Scientist: The target is an HTH marR-type domain-containing protein, with this sequence: MGKPSHLVEFEHMVLGRHQLSSTTRRHQEGRLERSAYIMLSRIEVQGPMSIGQLSDAFQLDVSTVNRQTAHAMRAGLLERIPDPEGGMARKFRLTEEGERRLREERDTHVKDLDRVFEDWSAEDVETFARYLQRFNTSVERITGQPWPRS

The starting design is a 91-residue minibinder: GMTYSELMENYPELRRLKERLRRKYGLKGSRSDVHDFFLDVALEAIEAAEEAGIDDEDDVFASADADEYAFLYRDPDFREVYRLLRRIFSA

Predicted structure:
Amino acid sequence: MGKPSHLVEFEHMVLGRHQLSSTTRRHQEGRLERSAYIMLSRIEVQGPMSIGQLSDAFQLDVSTVNRQTAHAMRAGLLERIPDPEGGMARKFRLTEEGERRLREERDTHVKDLDRVFEDWSAEDVETFARYLQRFNTSVERITGQPWPRS
Amino acid sequence: GMTYSELMENYPELRRLKERLRRKYGLKGSRSDVHDFFLDVALEAIEAAEEAGIDDEDDVFASADADEYAFLYRDPDFREVYRLLRRIFSA
Repeated sequence: MGKPSHLVEFEHMVLGRHQLSSTTRRHQEGRLERSAYIMLSRIEVQGPMSIGQLSDAFQLDVSTVNRQTAHAMRAGLLERIPDPEGGMARKFRLTEEGERRLREERDTHVKDLDRVFEDWSAEDVETFARYLQRFNTSVERITGQPWPRS
Repeated sequence: GMTYSELMENYPELRRLKERLRRKYGLKGSRSDVHDFFLDVALEAIEAAEEAGIDDEDDVFASADADEYAFLYRDPDFREVYRLLRRIFSA
């Protein structure tokens, strides 16, 4: 019996088109760009990462990653350190400012989601998050691109 | 996008140069981190040169006097890695 995957495909496509946040104030206040938010979030959960590791994780050109990390360093969000595991690669770690900016950005995203879930029960929100995680981990198993958690 | 693995597949001379450098300097480690060291250093130099507005290769590496990797900047194989990557990403 075929599963109704077309229902998931449709909603996933629609989800990719939505933006919850106001664009005016964020553009002018120096909010984290989406690419920076994702990159800092990955380093936060995984620990220090090299250019090659980031390139593999996001399937981006190493030149793109090199520019993104250089930009983040100039903004004071990342710092380069020797590999804590004793390897030769130079790795990037969040600075205290990077951690602060990441938390602020994440809090803004959570507030935006609170508006979406205003009339949902806490139980339904938790259930939705559990199914999202199940979906994401199923995709990661197939692509071989795991996102580390906790 | 071009990861280091895709670069090595698409540019065999880059793979050859990287292997010569690894053999010359005896670098060891995991495939993902230490394997790419020479490329990391070259990419960082390209970005630094772009930031400083420096086009002359000798000028790029002349200011890296106290860097623990200064020995690489004089290596002809490393210089060729730098030139190759610069050509690849400047098109």

Which part of the target are we looking at?

Colleague: A mostly helical surface running from S50 to R74, together with strand residue R80 and a loop stretch from D83 to R90. The structures and the direction of each binding change are computed, with no measurement to confirm them.

Scientist: What does L27N/F89L do, in a binder loop and helix 6?

Colleague: It scores level with the starting design, which remains the parent sequence. Neither is placed reliably on the target, so we learn little about these positions.

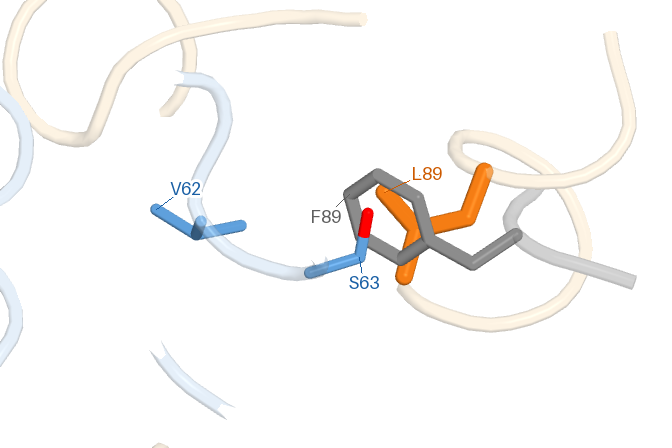
F89L near target V62 and S63, with the old side chain gray, the new one orange and target residues blue. In every panel, a dashed line is a polar contact in that particular model; only those that persist from model to model count as bonds in the text.

Scientist: And D40S/E44Q, in helix 3?

Colleague: Predicted binding is stronger, and this mutant becomes the parent sequence. A credible docked arrangement appears, with binder S40 grazing target I51 and binder Q44 resting against target R80. Removing two negative charges may help the helix settle, but neither substitution can be credited alone.

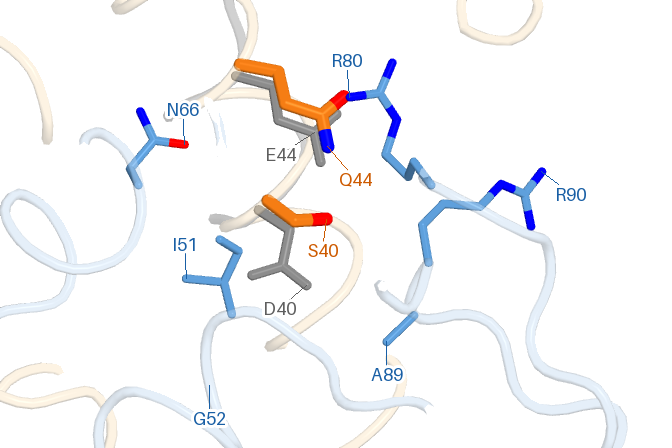
D40S/E44Q with target I51, N66, R80 and R90.

Scientist: What about F37V, on the same helix?

Colleague: It scores below the parent sequence. The phenylalanine lies against target M88, and with valine the docking becomes uncertain. A short, branched side chain probably cannot cover the methionine as a ring does.

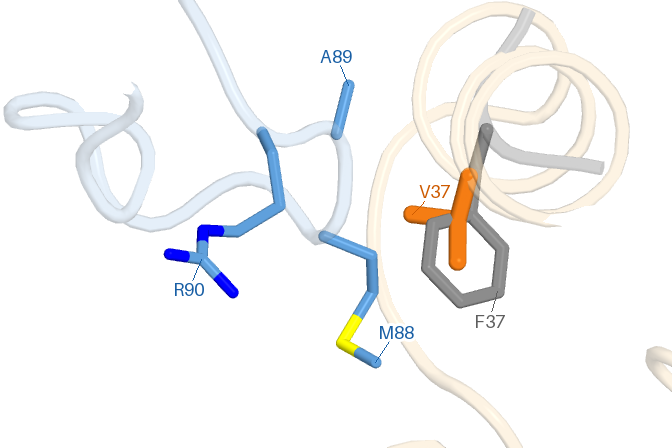
F37V with target M88, A89 and R90.

Scientist: How does T3Y fare, in the binder's N-terminal loop?

Colleague: Predicted affinity falls sharply. The threonine sits against target Q59, while the mutant has no dependable placement. Tyrosine may be too bulky there.

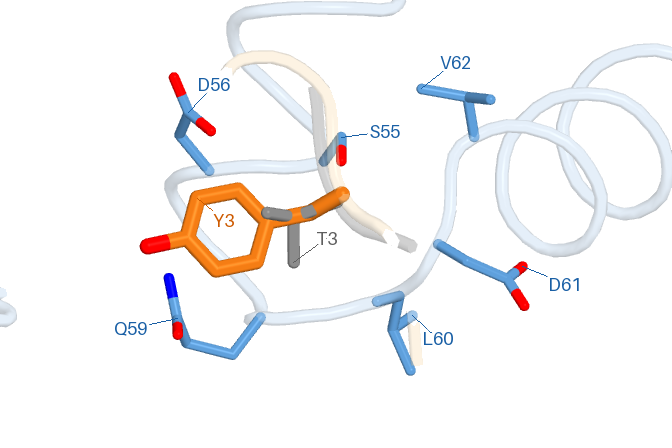
T3Y with target Q59, L60 and D61.

Scientist: And its neighbor, M2V?

Colleague: That is predicted to destabilize the complex. Binder M2 forms a backbone-to-backbone hydrogen bond with target V62, and the mutant no longer docks convincingly. Valine has the same backbone groups, so any effect on that bond would be indirect, perhaps through its branching.

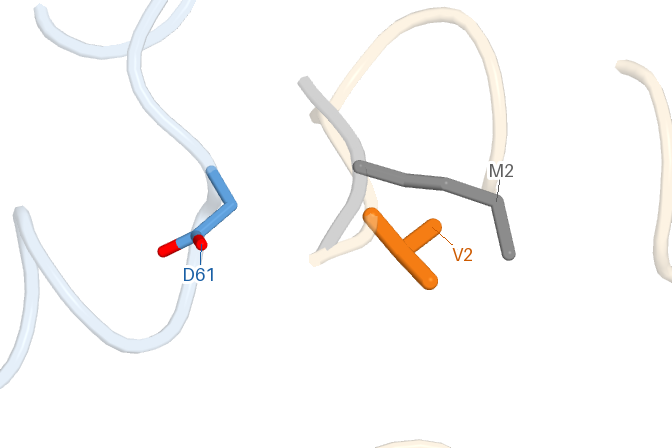
M2V beside target D61.

Scientist: What happens with D36G/F89L, in helices 3 and 6?

Colleague: Predicted binding is much weaker. Binder D36 hydrogen-bonds to target S50 and the G52 backbone and touches target A89, while binder F89 covers target V62 and S63. The mutant loses its defined placement. Glycine removes the carboxylate and can loosen a helix, and leucine offers less surface than phenylalanine, so either could contribute.

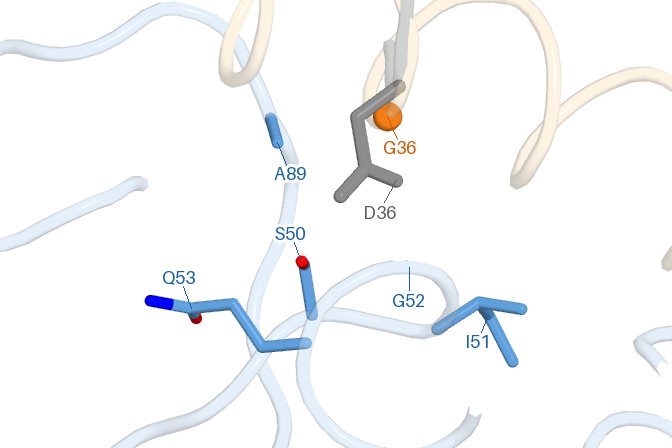
D36G with target S50, G52 and A89.

Scientist: What does F37Y give?

Colleague: The score is essentially unchanged, so phenylalanine stays. Tyrosine keeps the contact with target M88 and adds one with target A89. Set beside the valine result, this suggests that the ring matters and the hydroxyl is merely tolerated.

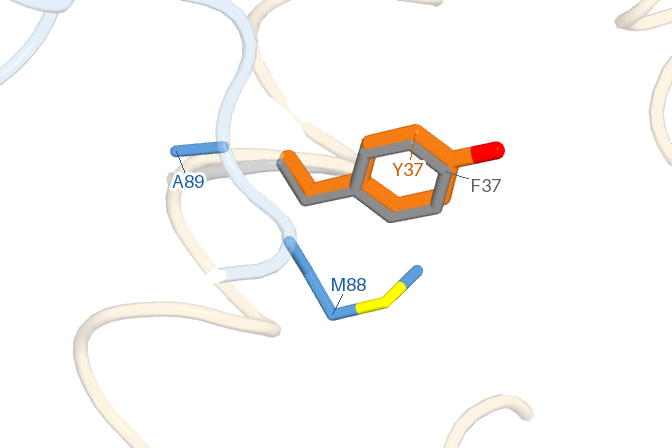
F37Y with target M88 and A89.

Scientist: How about Y4L, in helix 1?

Colleague: It scores far below the parent sequence. Binder Y4 lies against target G52 and D56, with backbone hydrogen bonds to S55 and D56. With leucine the docking is unresolved, possibly because it fits this shallow, polar patch poorly.

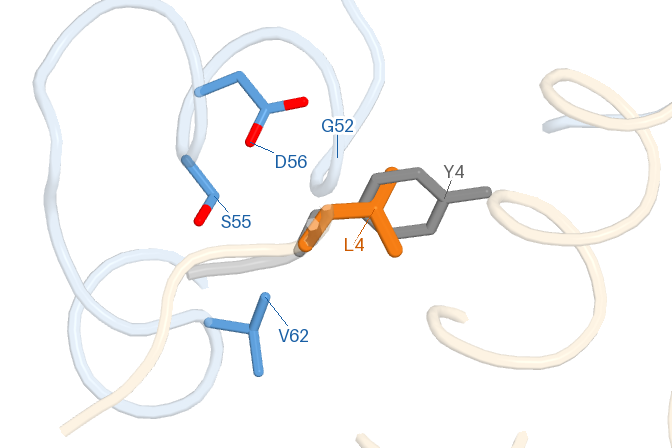
Y4L with target G52, S55 and D56.

Scientist: And E47L, further along helix 3?

Colleague: Predicted affinity rises greatly, and the substitution is carried forward. The glutamate touches target A70 and forms a salt bridge with R74, whereas leucine leans on target R67. Arginine has a hydrocarbon stem beneath its charged tip, and nonpolar contact there may be worth more than an exposed ion pair.

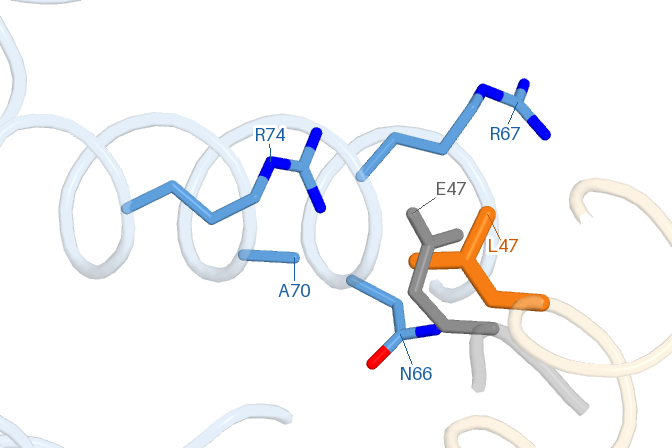
E47L with target R67, A70 and R74.

Scientist: What comes of S32R, also in helix 3?

Colleague: Predicted binding is about the same, and it is not kept. The serine has no lasting target contact, while arginine forms a salt bridge with target D56. The cost of taking both charges out of water and fixing a flexible side chain may cancel the gain.

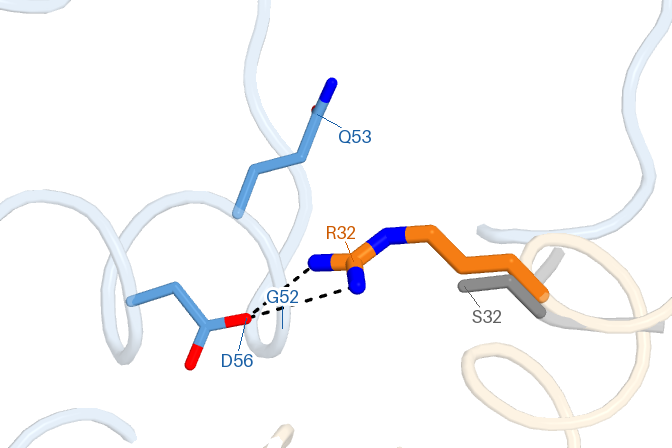
S32R with target G52, Q53 and D56.

Scientist: What about L7Y, in helix 1?

Colleague: It is far inferior by the score. The leucine only brushes target V62, and tyrosine makes no persistent contact. So small a loss hardly explains the drop, although the larger ring might disturb the binder's own packing.

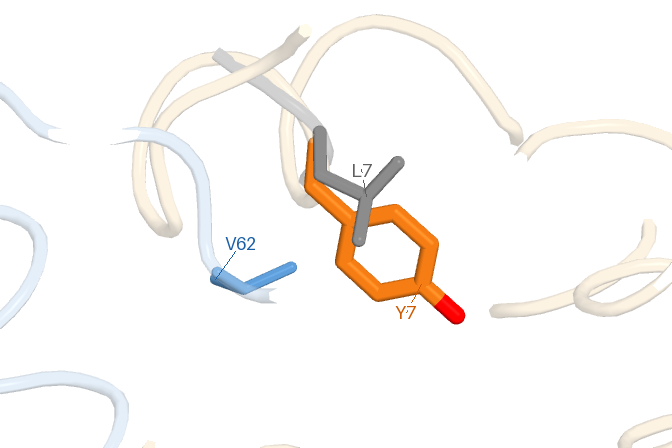
L7Y beside target V62.

Scientist: And Y4S/E51Y, in helices 1 and 3?

Colleague: It scores about even with the parent sequence and is not adopted. Binder S4 keeps the target G52 contact and both backbone hydrogen bonds, but stops packing against D56. At binder position 51, the salt bridge to target R74 gives way to a hydrogen bond and packing. Elsewhere, binder L7 settles on target V62, and binder D33 loses target G87 and M88. Both substitutions may be tolerated, or their effects may offset.

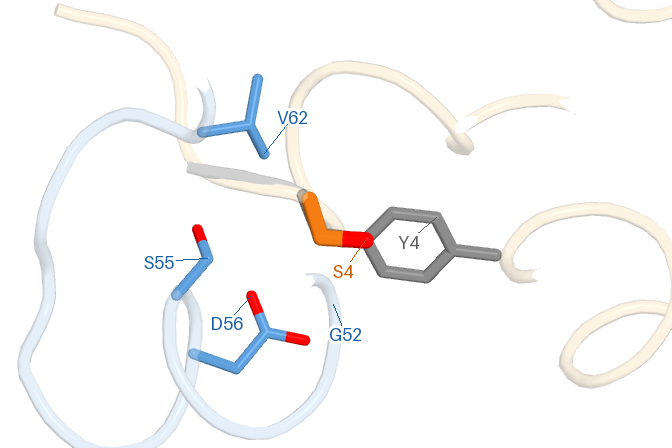
Y4S with target G52, S55 and D56.

Scientist: What does Y4L do now that the parent sequence carries L47?

Colleague: Predicted binding is weaker. This time leucine stays docked, keeping target G52 and the backbone bond to S55, but it loses both interactions with D56. New contacts from binder L7 to target V62 and binder F89 to target D61 do not compensate. Serine keeps the D56 backbone bond, so the trouble may be leucine's shape more than the missing ring.

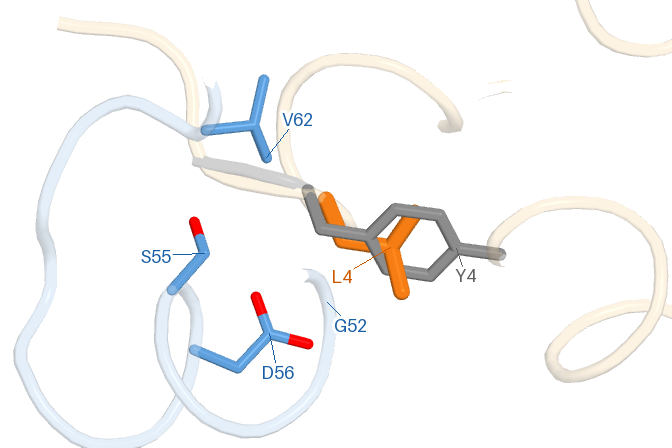
Y4L with target S55, D56 and V62.

Scientist: And Y4L/F61Y, which adds a substitution in helix 4?

Colleague: This also scores below the parent sequence. Binder L4 again loses target D56, and binder L7 gains target V62. Neither ring at binder position 61 holds a target contact, so Y4L probably accounts for the decline.

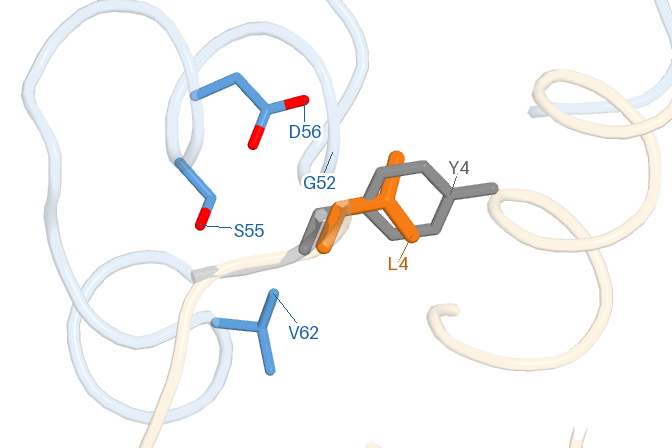
Y4L, from Y4L/F61Y, with target G52, S55 and D56.

Scientist: How does L47A turn out?

Colleague: It is predicted to destabilize the complex severely. The leucine's contact with target R67 disappears, and alanine just skims target N66. Together with the glutamate result, this suggests the position needs nonpolar bulk, and that removing the charge is not enough.

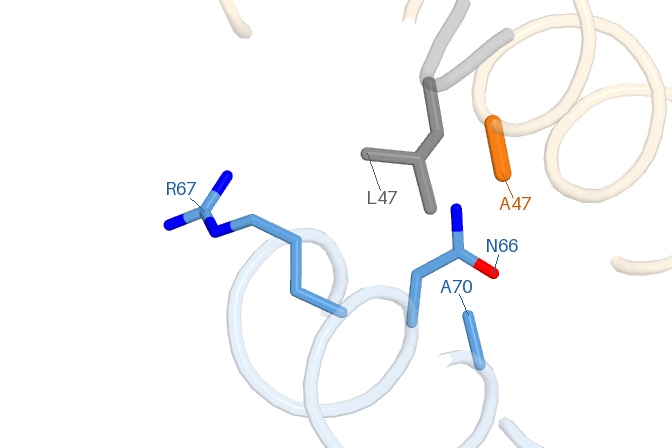
L47A with target N66, R67 and A70.

Scientist: What about V34T, in helix 3?

Colleague: Predicted affinity falls. Both residues touch target M88, so the contacts alone do not explain it. Threonine swaps a methyl for a hydroxyl, which plausibly suits a methionine neighbor less well.

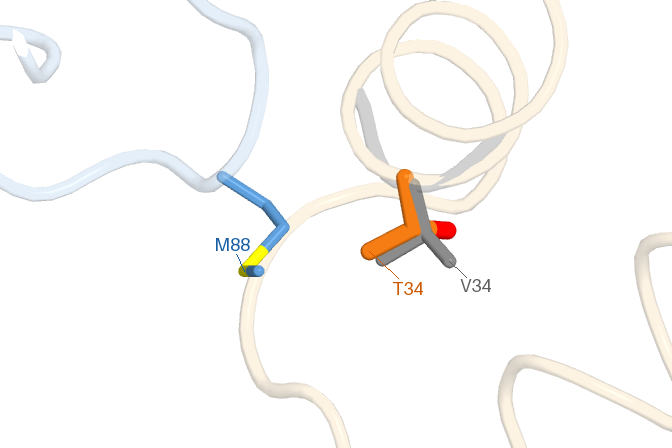
V34T beside target M88.

Scientist: And L43A/Q44D/D59E, across helices 3 and 4?

Colleague: It scores above the parent sequence and replaces it. Binder A43 keeps the leucine's packing and backbone bond with target N66 but gives up V62. Binder Q44 had only light contact with target N66 and R80 in this parent, whereas D44 forms salt bridges with R80 and R90. Binder position 59 stays clear of the target.

Elsewhere, binder M2 gains a backbone bond to target D61, and binder L7 packs against target V62. Binder D33 trades target G87 and its bonds to the M88 and A89 backbone for packing on A89. The paired salt bridges are an appealing explanation, but three substitutions arrive together.

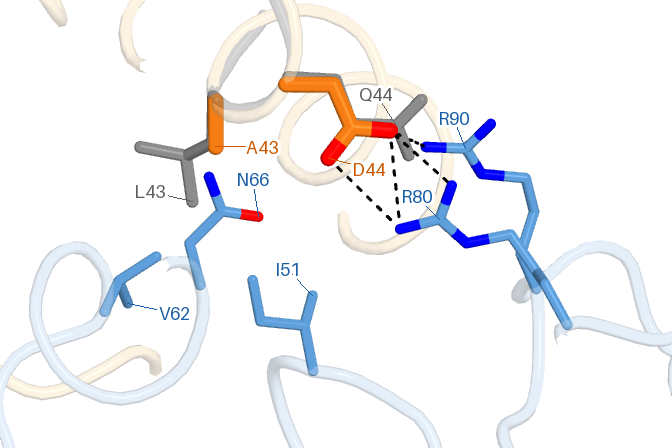
L43A/Q44D with target V62, N66, R80 and R90.

Scientist: What does Y4L/D44Q do?

Colleague: Predicted binding is far weaker. Binder position 4 keeps the same target contacts, G52 and S55. Binder Q44 hydrogen-bonds to target R80 and rests on it, but both salt bridges are gone. Binder D33 regains its earlier contacts, while binder M2 loses target D61 and binder V34 loses target M88. The missing charge probably matters, though Y4L is unfavorable alone in earlier parents and may share the blame.

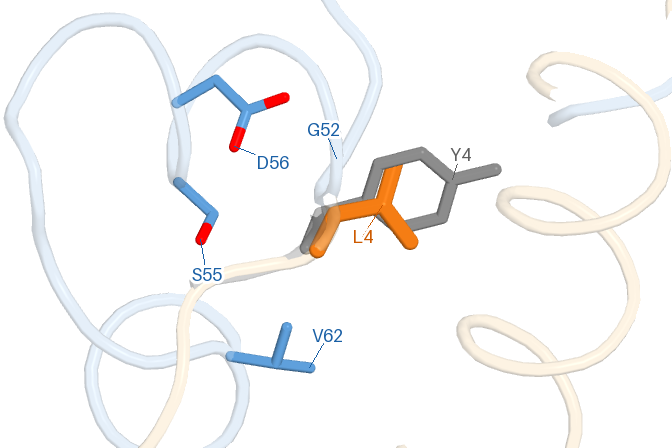
Y4L, from Y4L/D44Q, with target G52, S55 and V62.

Scientist: Which design comes out best overall?

Colleague: The one carrying D40S/L43A/E44D/E47L/D59E relative to the start. It scores far above the starting design and has a confidently predicted interface. Its sequence is: GMTYSELMENYPELRRLKERLRRKYGLKGSRSDVHDFFLSVAADAILAAEEAGIDDEDEVFASADADEYAFLYRDPDFREVYRLLRRIFSA

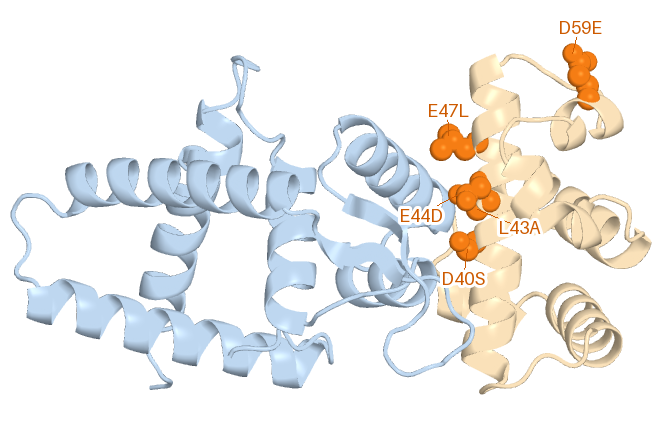
The whole final complex, with the target pale blue, the binder pale orange and side chains that differ from the start as orange spheres.

Scientist: So what does this target want from a binder?

Colleague: The predictions favor an interface built on binder helix 3. Position 47 does best with a sizable nonpolar side chain, leucine, against target N66 and R67. Target M88 favors an aromatic ring at binder 37 and a nonpolar valine at 34. The best design also pairs binder D44 with target R80 and R90, and hydrogen-bonds binder S40 to target R90 and binder D36 to target S50 and G52. Binder A43 sits against target N66 and binder F89 against V62 and S63. Evidence for those five choices comes from combined substitutions.

The binder's N-terminal segment supplies another anchor along target G52 to V62, where the predictions favor keeping M2, T3, Y4 and L7. They argue against tyrosine at binder 3 or 7, valine at 2, leucine at 4, threonine at 34, and shrinking 37 or 47. An extra salt bridge, as at binder 32, need not improve predicted binding.